The target is a DUF370 domain-containing protein from Bacillaceae.

Target sequence: MYLHIGEEIMVRASEVVAIFDKRLLKTEWKETLTANSLEKIKNISKNNIKSIVVTTEYIYLSPLASTTLKKRLDEPPMSESVSNIGIS

Starting binder: MSELLELLEEFKEEIRKKKPSPNYDIVLELIESSARKFEKEYEKFVKNGKFDKSFKAYYERLKEYLEQFKSLSPLASKIINLIEEAMKNQ

In silico complex, binder last:
Amino acid sequence: MYLHIGEEIMVRASEVVAIFDKRLLKTEWKETLTANSLEKIKNISKNNIKSIVVTTEYIYLSPLASTTLKKRLDEPPMSESVSNIGIS
Amino acid sequence: MSELLELLEEFKEEIRKKKPSPNYDIVLELIESSARKFEKEYEKFVKNGKFDKSFKAYYERLKEYLEQFKSLSPLASKIINLIEEAMKNQ
Repeated sequence: MYLHIGEEIMVRASEVVAIFDKRLLKTEWKETLTANSLEKIKNISKNNIKSIVVTTEYIYLSPLASTTLKKRLDEPPMSESVSNIGIS
Repeated sequence: MSELLELLEEFKEEIRKKKPSPNYDIVLELIESSARKFEKEYEKFVKNGKFDKSFKAYYERLKEYLEQFKSLSPLASKIINLIEEAMKNQ
């Protein structure tokens, strides 16, 4: 079961620790991110970070709003937009 | 407000047992840092009778962190109720 977090990046929903609004970057998060390995931090947004998605392996800086991502987690992700398989 | 930090310690230990992961620890440390800032601002209110406008932002930030842990620990809800009661008593 996967959550799309922007730029075609998918994470397993079960691995999501927390999702936070970008406004938290102006707080303790900046110091925490600096103190941790940059390898753990994946900036998948170009210039418009809207949320921080913490998973068990990585911290993603996502271009999608935290409210959008939280809503996706609450919806059944098994609604298979079976992705374009044209079946006759 | 020393009750806040006591509950937070119990909350952190419970989450660490259930989800032993470095990235959970990062989030727990951020929650603790936010809670300590909230407590300092609350102590100013008790001492001086004045809330800083930024105090509401600390409350909302701490609540946002904790709401995501309600399903993992009932202590998250208990801590949220505690800080909401503190906000009502200003």

Every structure and effect on binding described here was computed rather than measured, and each outcome reflects how a structure prediction model judged the interface.

## Variant 1: E64D and Y65M

On the binder's third helix, E64 formed a salt bridge with target K70 and a hydrogen bond to the backbone of target D21. Its neighbor Y65 rested against target F20 and L24 and hydrogen-bonded to target W29.

The variant came out ahead in the prediction and became the best design so far, the base for further edits. D64 kept the salt bridge and M65 still touched F20, though both hydrogen bonds disappeared. Flexible methionine may suit this hydrophobic patch, but either edit could have been responsible.

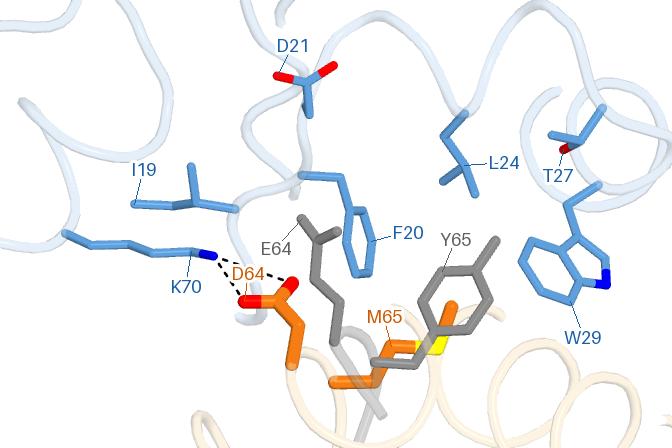
Y65M and E64D, with old side chains in gray, new ones in orange, and target residues including F20, W29 and K70 in blue. Only one of the repeated predictions is pictured each time, with dashes for its possible hydrogen bonds; the text follows the consensus of the predictions, so the two can differ.

## Variant 2: D25E and A86M

Neither D25, on the binder's second helix, nor A86, on its fourth, made lasting contact with the target.

Computed binding went up, and both edits were carried forward. The new side chains had no steady target partners either, so the contacts do not explain the gain.

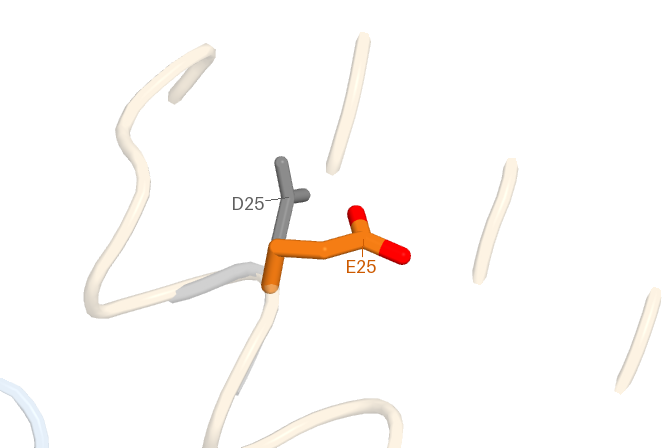
D25E, with no target residue near enough to draw.

## Variant 3: L30D and R61M

Binder L30, on helix 2, nestled among target F20, W29, T32 and L33. From helix 3, R61 leaned on the same tryptophan.

The modelled interface deteriorated sharply, and the pair was dropped. The binder could no longer be placed on the target with confidence. Burying aspartate's charge among hydrophobic side chains is a likely cause, though R61M may have contributed.

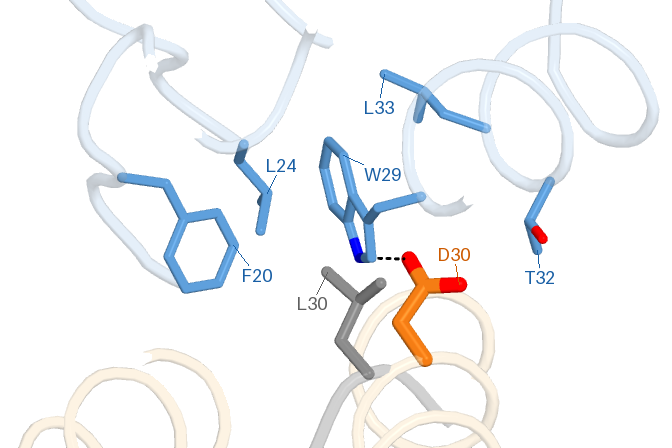
L30D among target F20, L24, W29, T32 and L33.

## Variant 4: I26E and R61K

I26, a turn before L30 on the binder's second helix, lay against target T32, while binder R61 touched target W29.

This pair was computed to be strongly unfavorable and was discarded. No reliable arrangement of the complex emerged. Since lysine preserves arginine's charge, suspicion falls more on replacing a hydrophobic contact with glutamate.

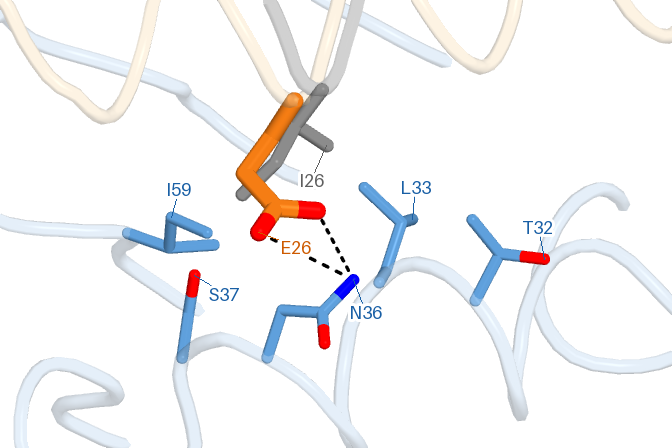
I26E near target T32, L33, N36 and I59.

## Variant 5: Y24M and V27A

Both binder positions faced the target's strands from helix 2. Y24 touched target V17 and T56, and V27 fitted against target V17, A18, F20 and V54.

Computed binding went down, so neither edit stayed. Of those partners, M24 retained only V17 and A27 only F20. The smaller side chains probably left this hydrophobic surface less well covered, despite some new contacts nearby.

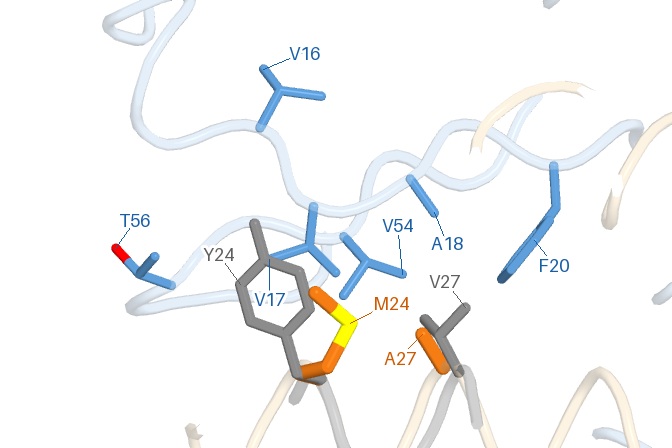
V27A and Y24M beside target V17, A18, F20, V54 and T56.

## Variant 6: N23Y and R61S

Binder N23, early in helix 2, hydrogen-bonded to target N36 and the backbone of T55, and touched target V54 and T56. Binder R61 sat against target W29.

The variant came out far behind in the prediction and was set aside. The binder shifted, with Y23 bonding to the backbone of target T56 and S61 to that of target L24. Binder I26 and L30 both lost target T32. Tyrosine may have been too bulky for the asparagine's niche.

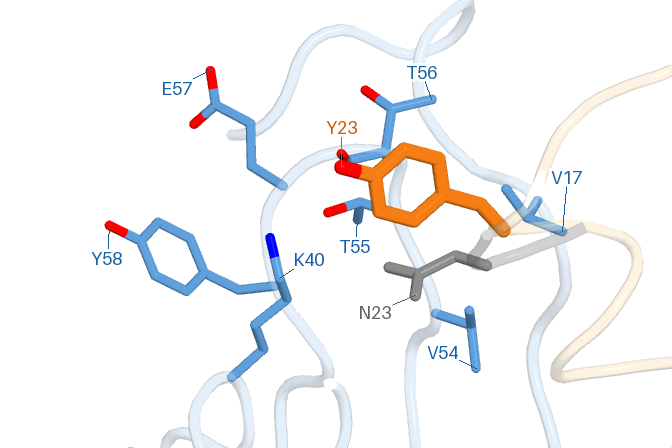
N23Y with target K40, V54, T55 and T56 nearby.

## Variant 7: Q68R and F69L

On binder helix 3, Q68 touched target A18 and hydrogen-bonded to the backbone of target I19. F69 only grazed target V17.

Computed binding fell steeply, and the edits were dropped. R68 merely brushed target V17 and L73, and L69 had no consistent partner. Glutamine's amide can both donate and accept hydrogen bonds, which suits an exposed strand backbone, so losing that link plausibly mattered.

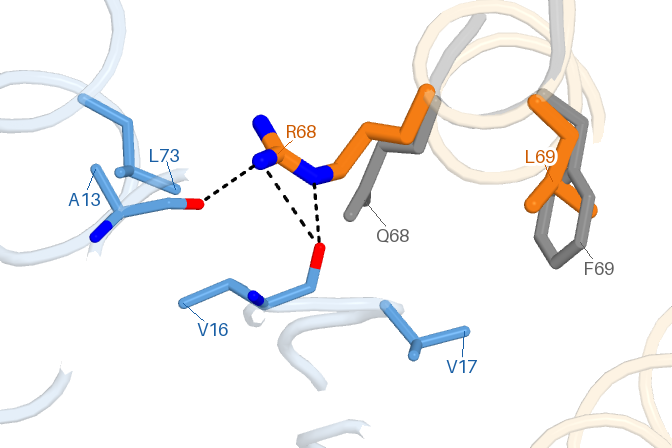
Q68R and F69L, with the old binder laid onto the new pose, near target A13, V16, V17 and L73.

## Variant 8: R61S and F69M

These edits both fell on binder helix 3, where R61 met target W29 and F69 skimmed target V17.

The pair was computed to be unfavorable and was not kept. Both new residues preserved those contacts, while binder N23 lost its hydrogen bond to target N36. That distant change may have mattered, but the local contacts offer little explanation.

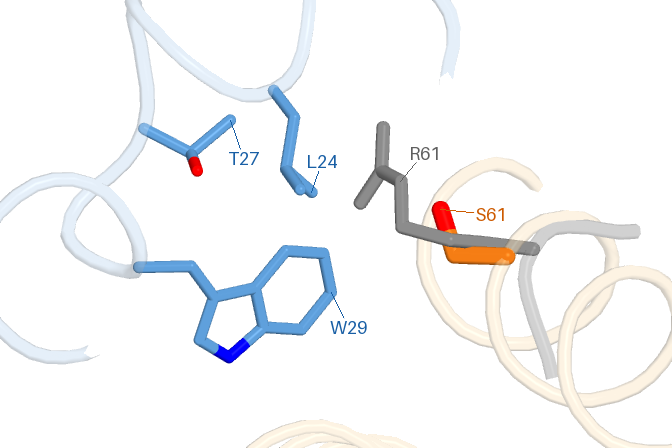
R61S beside target L24, T27 and W29.

## Variant 9: Y58R and R61H

Binder Y58 and R61, about a turn apart on helix 3, both pressed against target W29.

The modelled interface deteriorated, leaving the best design so far unchanged. R58 made no steady contact, and H61 scarcely reached target L24 and W29. Several helix 2 contacts also vanished. Reduced cover for the tryptophan's large ring is one plausible reason.

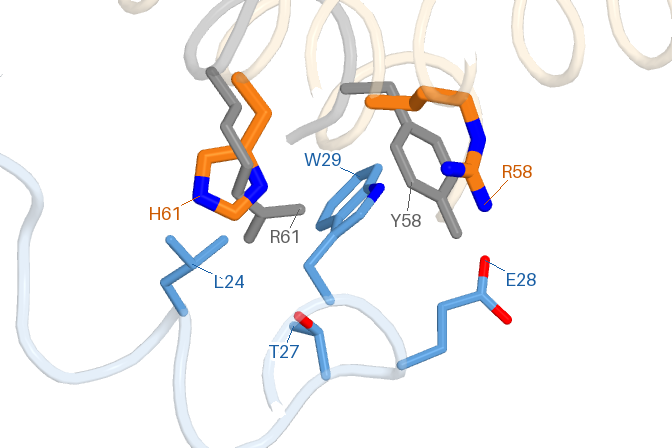
R61H and Y58R near target L24, T27, E28 and W29.

## Variant 10: E29D and L30Q

On binder helix 2, E29 lightly touched target T32, while L30 occupied the patch formed by target F20, W29, T32 and L33.

In the prediction this variant came out behind, and it was discarded. D29 had no lasting contact. Q30 touched target L24 and W29 and hydrogen-bonded to the latter, but gave up leucine's other partners. The new bond apparently did not make up for the lost hydrophobic packing.

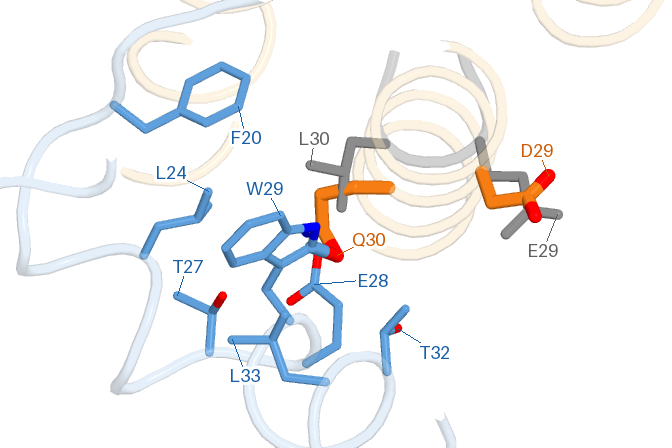
L30Q and E29D with target F20, L24, W29, T32 and L33.

## Variant 11: N23F and Q68F

Binder N23 and Q68 each hydrogen-bonded to the target's backbone, at T55 and I19 respectively.

Computed binding went down a long way, and neither edit was retained. F23 spread across target K40 and the stretch from V54 to I59, while F68 lay on target A18, I19 and K70. Phenylalanine cannot reproduce an amide's hydrogen bonds, which suggests that broad contact was a poor substitute at one or both sites.

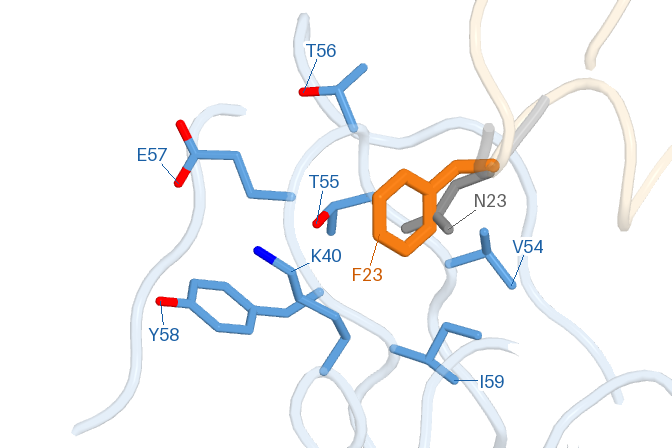
N23F alongside target K40 and V54 through I59.

## Variant 12: L8V and K37R

L8, on the binder's first helix, had no regular contact with the target. K37, on helix 2, formed a salt bridge with target E28.

The modelled interface improved, making this the best design so far. R37 held the salt bridge and also lay against target W29, while V8 remained uninvolved. Arginine's flat, charged end can pair with a carboxylate and rest on an aromatic ring, a likely benefit, although L8V was not tested separately.

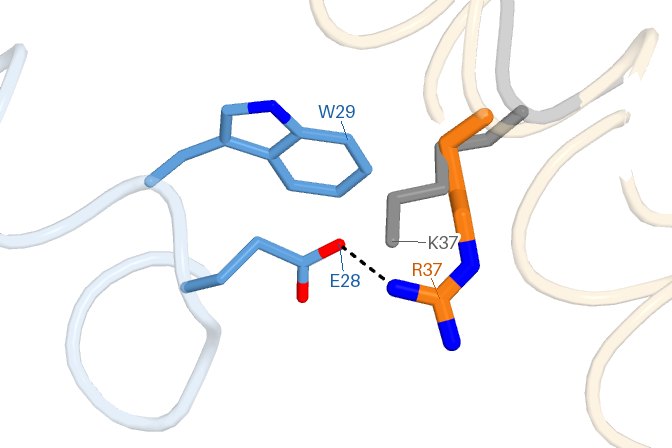
K37R next to target E28 and W29.

## Variant 13: I26V and R61L

In the updated binder, I26 still rested on target T32, but R61 only grazed target T27 and W29.

These edits were computed to be unfavorable and went no further. V26 touched target L33 instead of T32, L61 settled against target L24 and W29, and binder Q68 lost contact with target K70. Valine may have been too short to fill isoleucine's place.

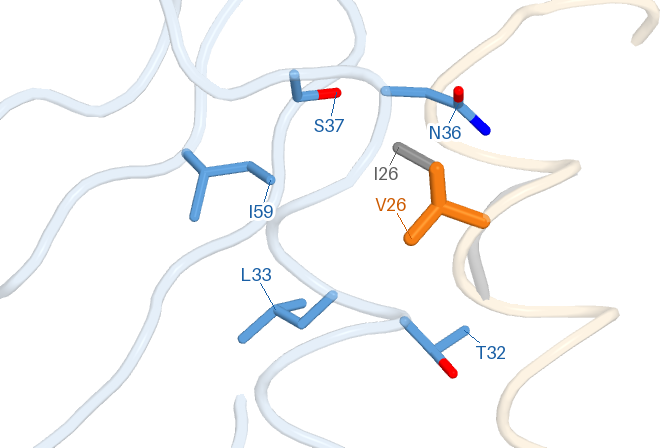
I26V near target T32, L33, N36 and I59.

## Variant 14: R37Q and Q68R

Binder R37 engaged target E28 and W29. Binder Q68 touched target A18 and K70 and bonded to the backbone of target I19.

The variant finished far behind in the prediction and was dropped. Q37 had no steady partner, and R68 turned to target L73 and the backbone of target V16. Losing both the salt bridge and the I19 bond probably outweighed these new contacts.

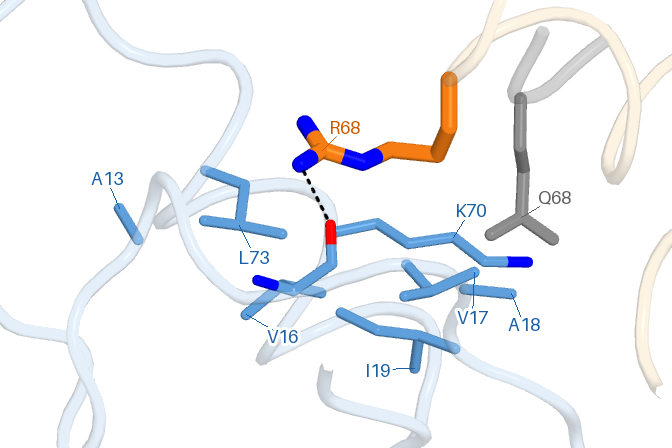
Q68R with target V16, A18, I19, K70 and L73.

## Variant 15: S21H and R37F

Binder S21, in the loop before helix 2, just reached target T56. Binder R37 paired with target E28 and leaned on target W29.

Computed binding went down, and the pair was set aside. H21 gained a hydrogen bond to the backbone of T56, but binder N23 lost its packing there, and both N23 and V27 lost target V54. F37 touched E28 without being able to complement its charge. Either disruption could account for the decline.

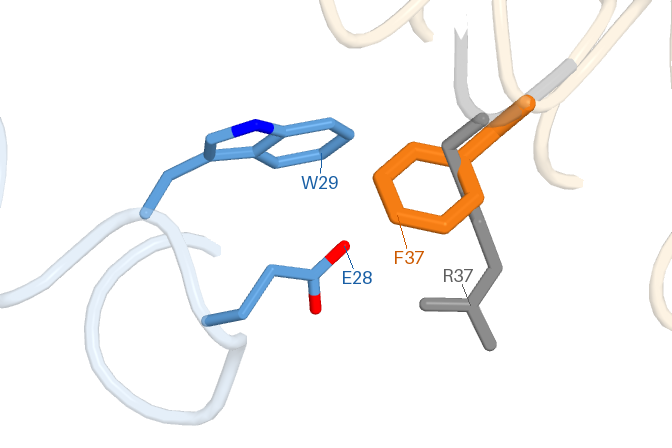
R37F beside target E28 and W29.

## Variant 16: S21G and D64T

Binder S21 made only glancing contact with target T56, whereas D64 held the salt bridge to target K70.

The modelled interface deteriorated, so the edits were not kept. G21 had no steady contact, and T64 hardly reached K70. The missing charge pair is the likeliest reason, though glycine may also have loosened the loop.

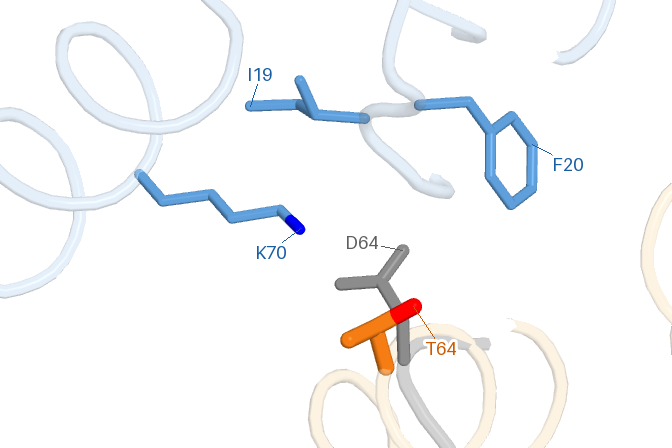
D64T near target I19, F20 and K70.

## Variant 17: I26A and F69D

Binder I26 sat against target T32, and binder F69 brushed target V17.

The combination was computed to be highly unfavorable and was discarded. A26 touched target L33, D69 made no lasting contact, and binder L30, S33 and S34 all lost their packing against target W29. A much smaller residue at 26, or a charge in place of the hydrophobic ring at 69, may have disturbed how helix 2 sat.

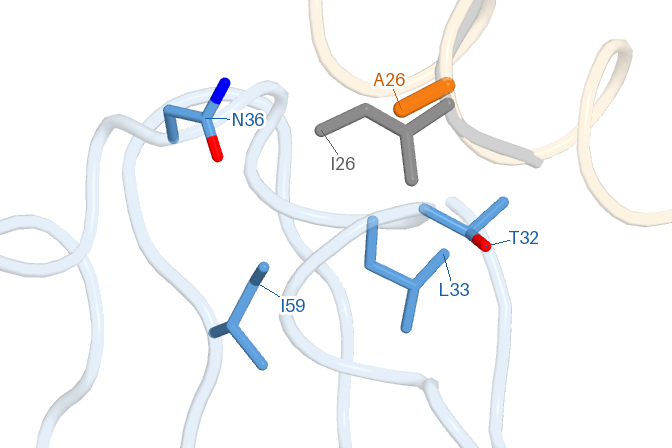
I26A with target T32, L33, N36 and I59.

## What this target wants from a binder

Variant 12 was the best overall and came out far ahead of the starting binder in the prediction. It carried L8V, D25E, K37R, E64D, Y65M and A86M.

Final binder: MSELLELVEEFKEEIRKKKPSPNYEIVLELIESSARRFEKEYEKFVKNGKFDKSFKAYYERLKDMLEQFKSLSPLASKIINLIEEMMKNQ

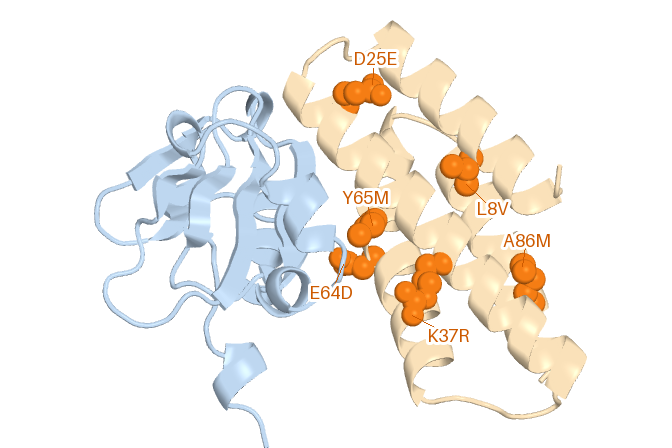
The final complex, with the target in pale blue, the binder in pale orange and side chains that differ from the start as orange spheres.

The predictions favor a hydrophobic center on binder helices 2 and 3. I26, V27, L30 and M65 supplied it, covering a target surface that includes V17, F20, L24, W29, T32 and V54. Binder S33, S34 and Y58 helped surround target W29.

Around that center, they favor specific polar partners: the amides of binder N23 and Q68 for the target backbone at T55 and I19, an acidic residue at binder position 64 for target K70, and a basic one at binder position 37 for target E28. Arginine there also reached target W29.

The predictions argue against charged or polar residues at binder positions 26 and 30, smaller ones at 26 and 27, bulky replacements for either amide, and removal of either salt bridge. Every variant that replaced binder R61 or F69 also fell behind. Because all edits came in pairs, each of these single-position preferences remains an inference.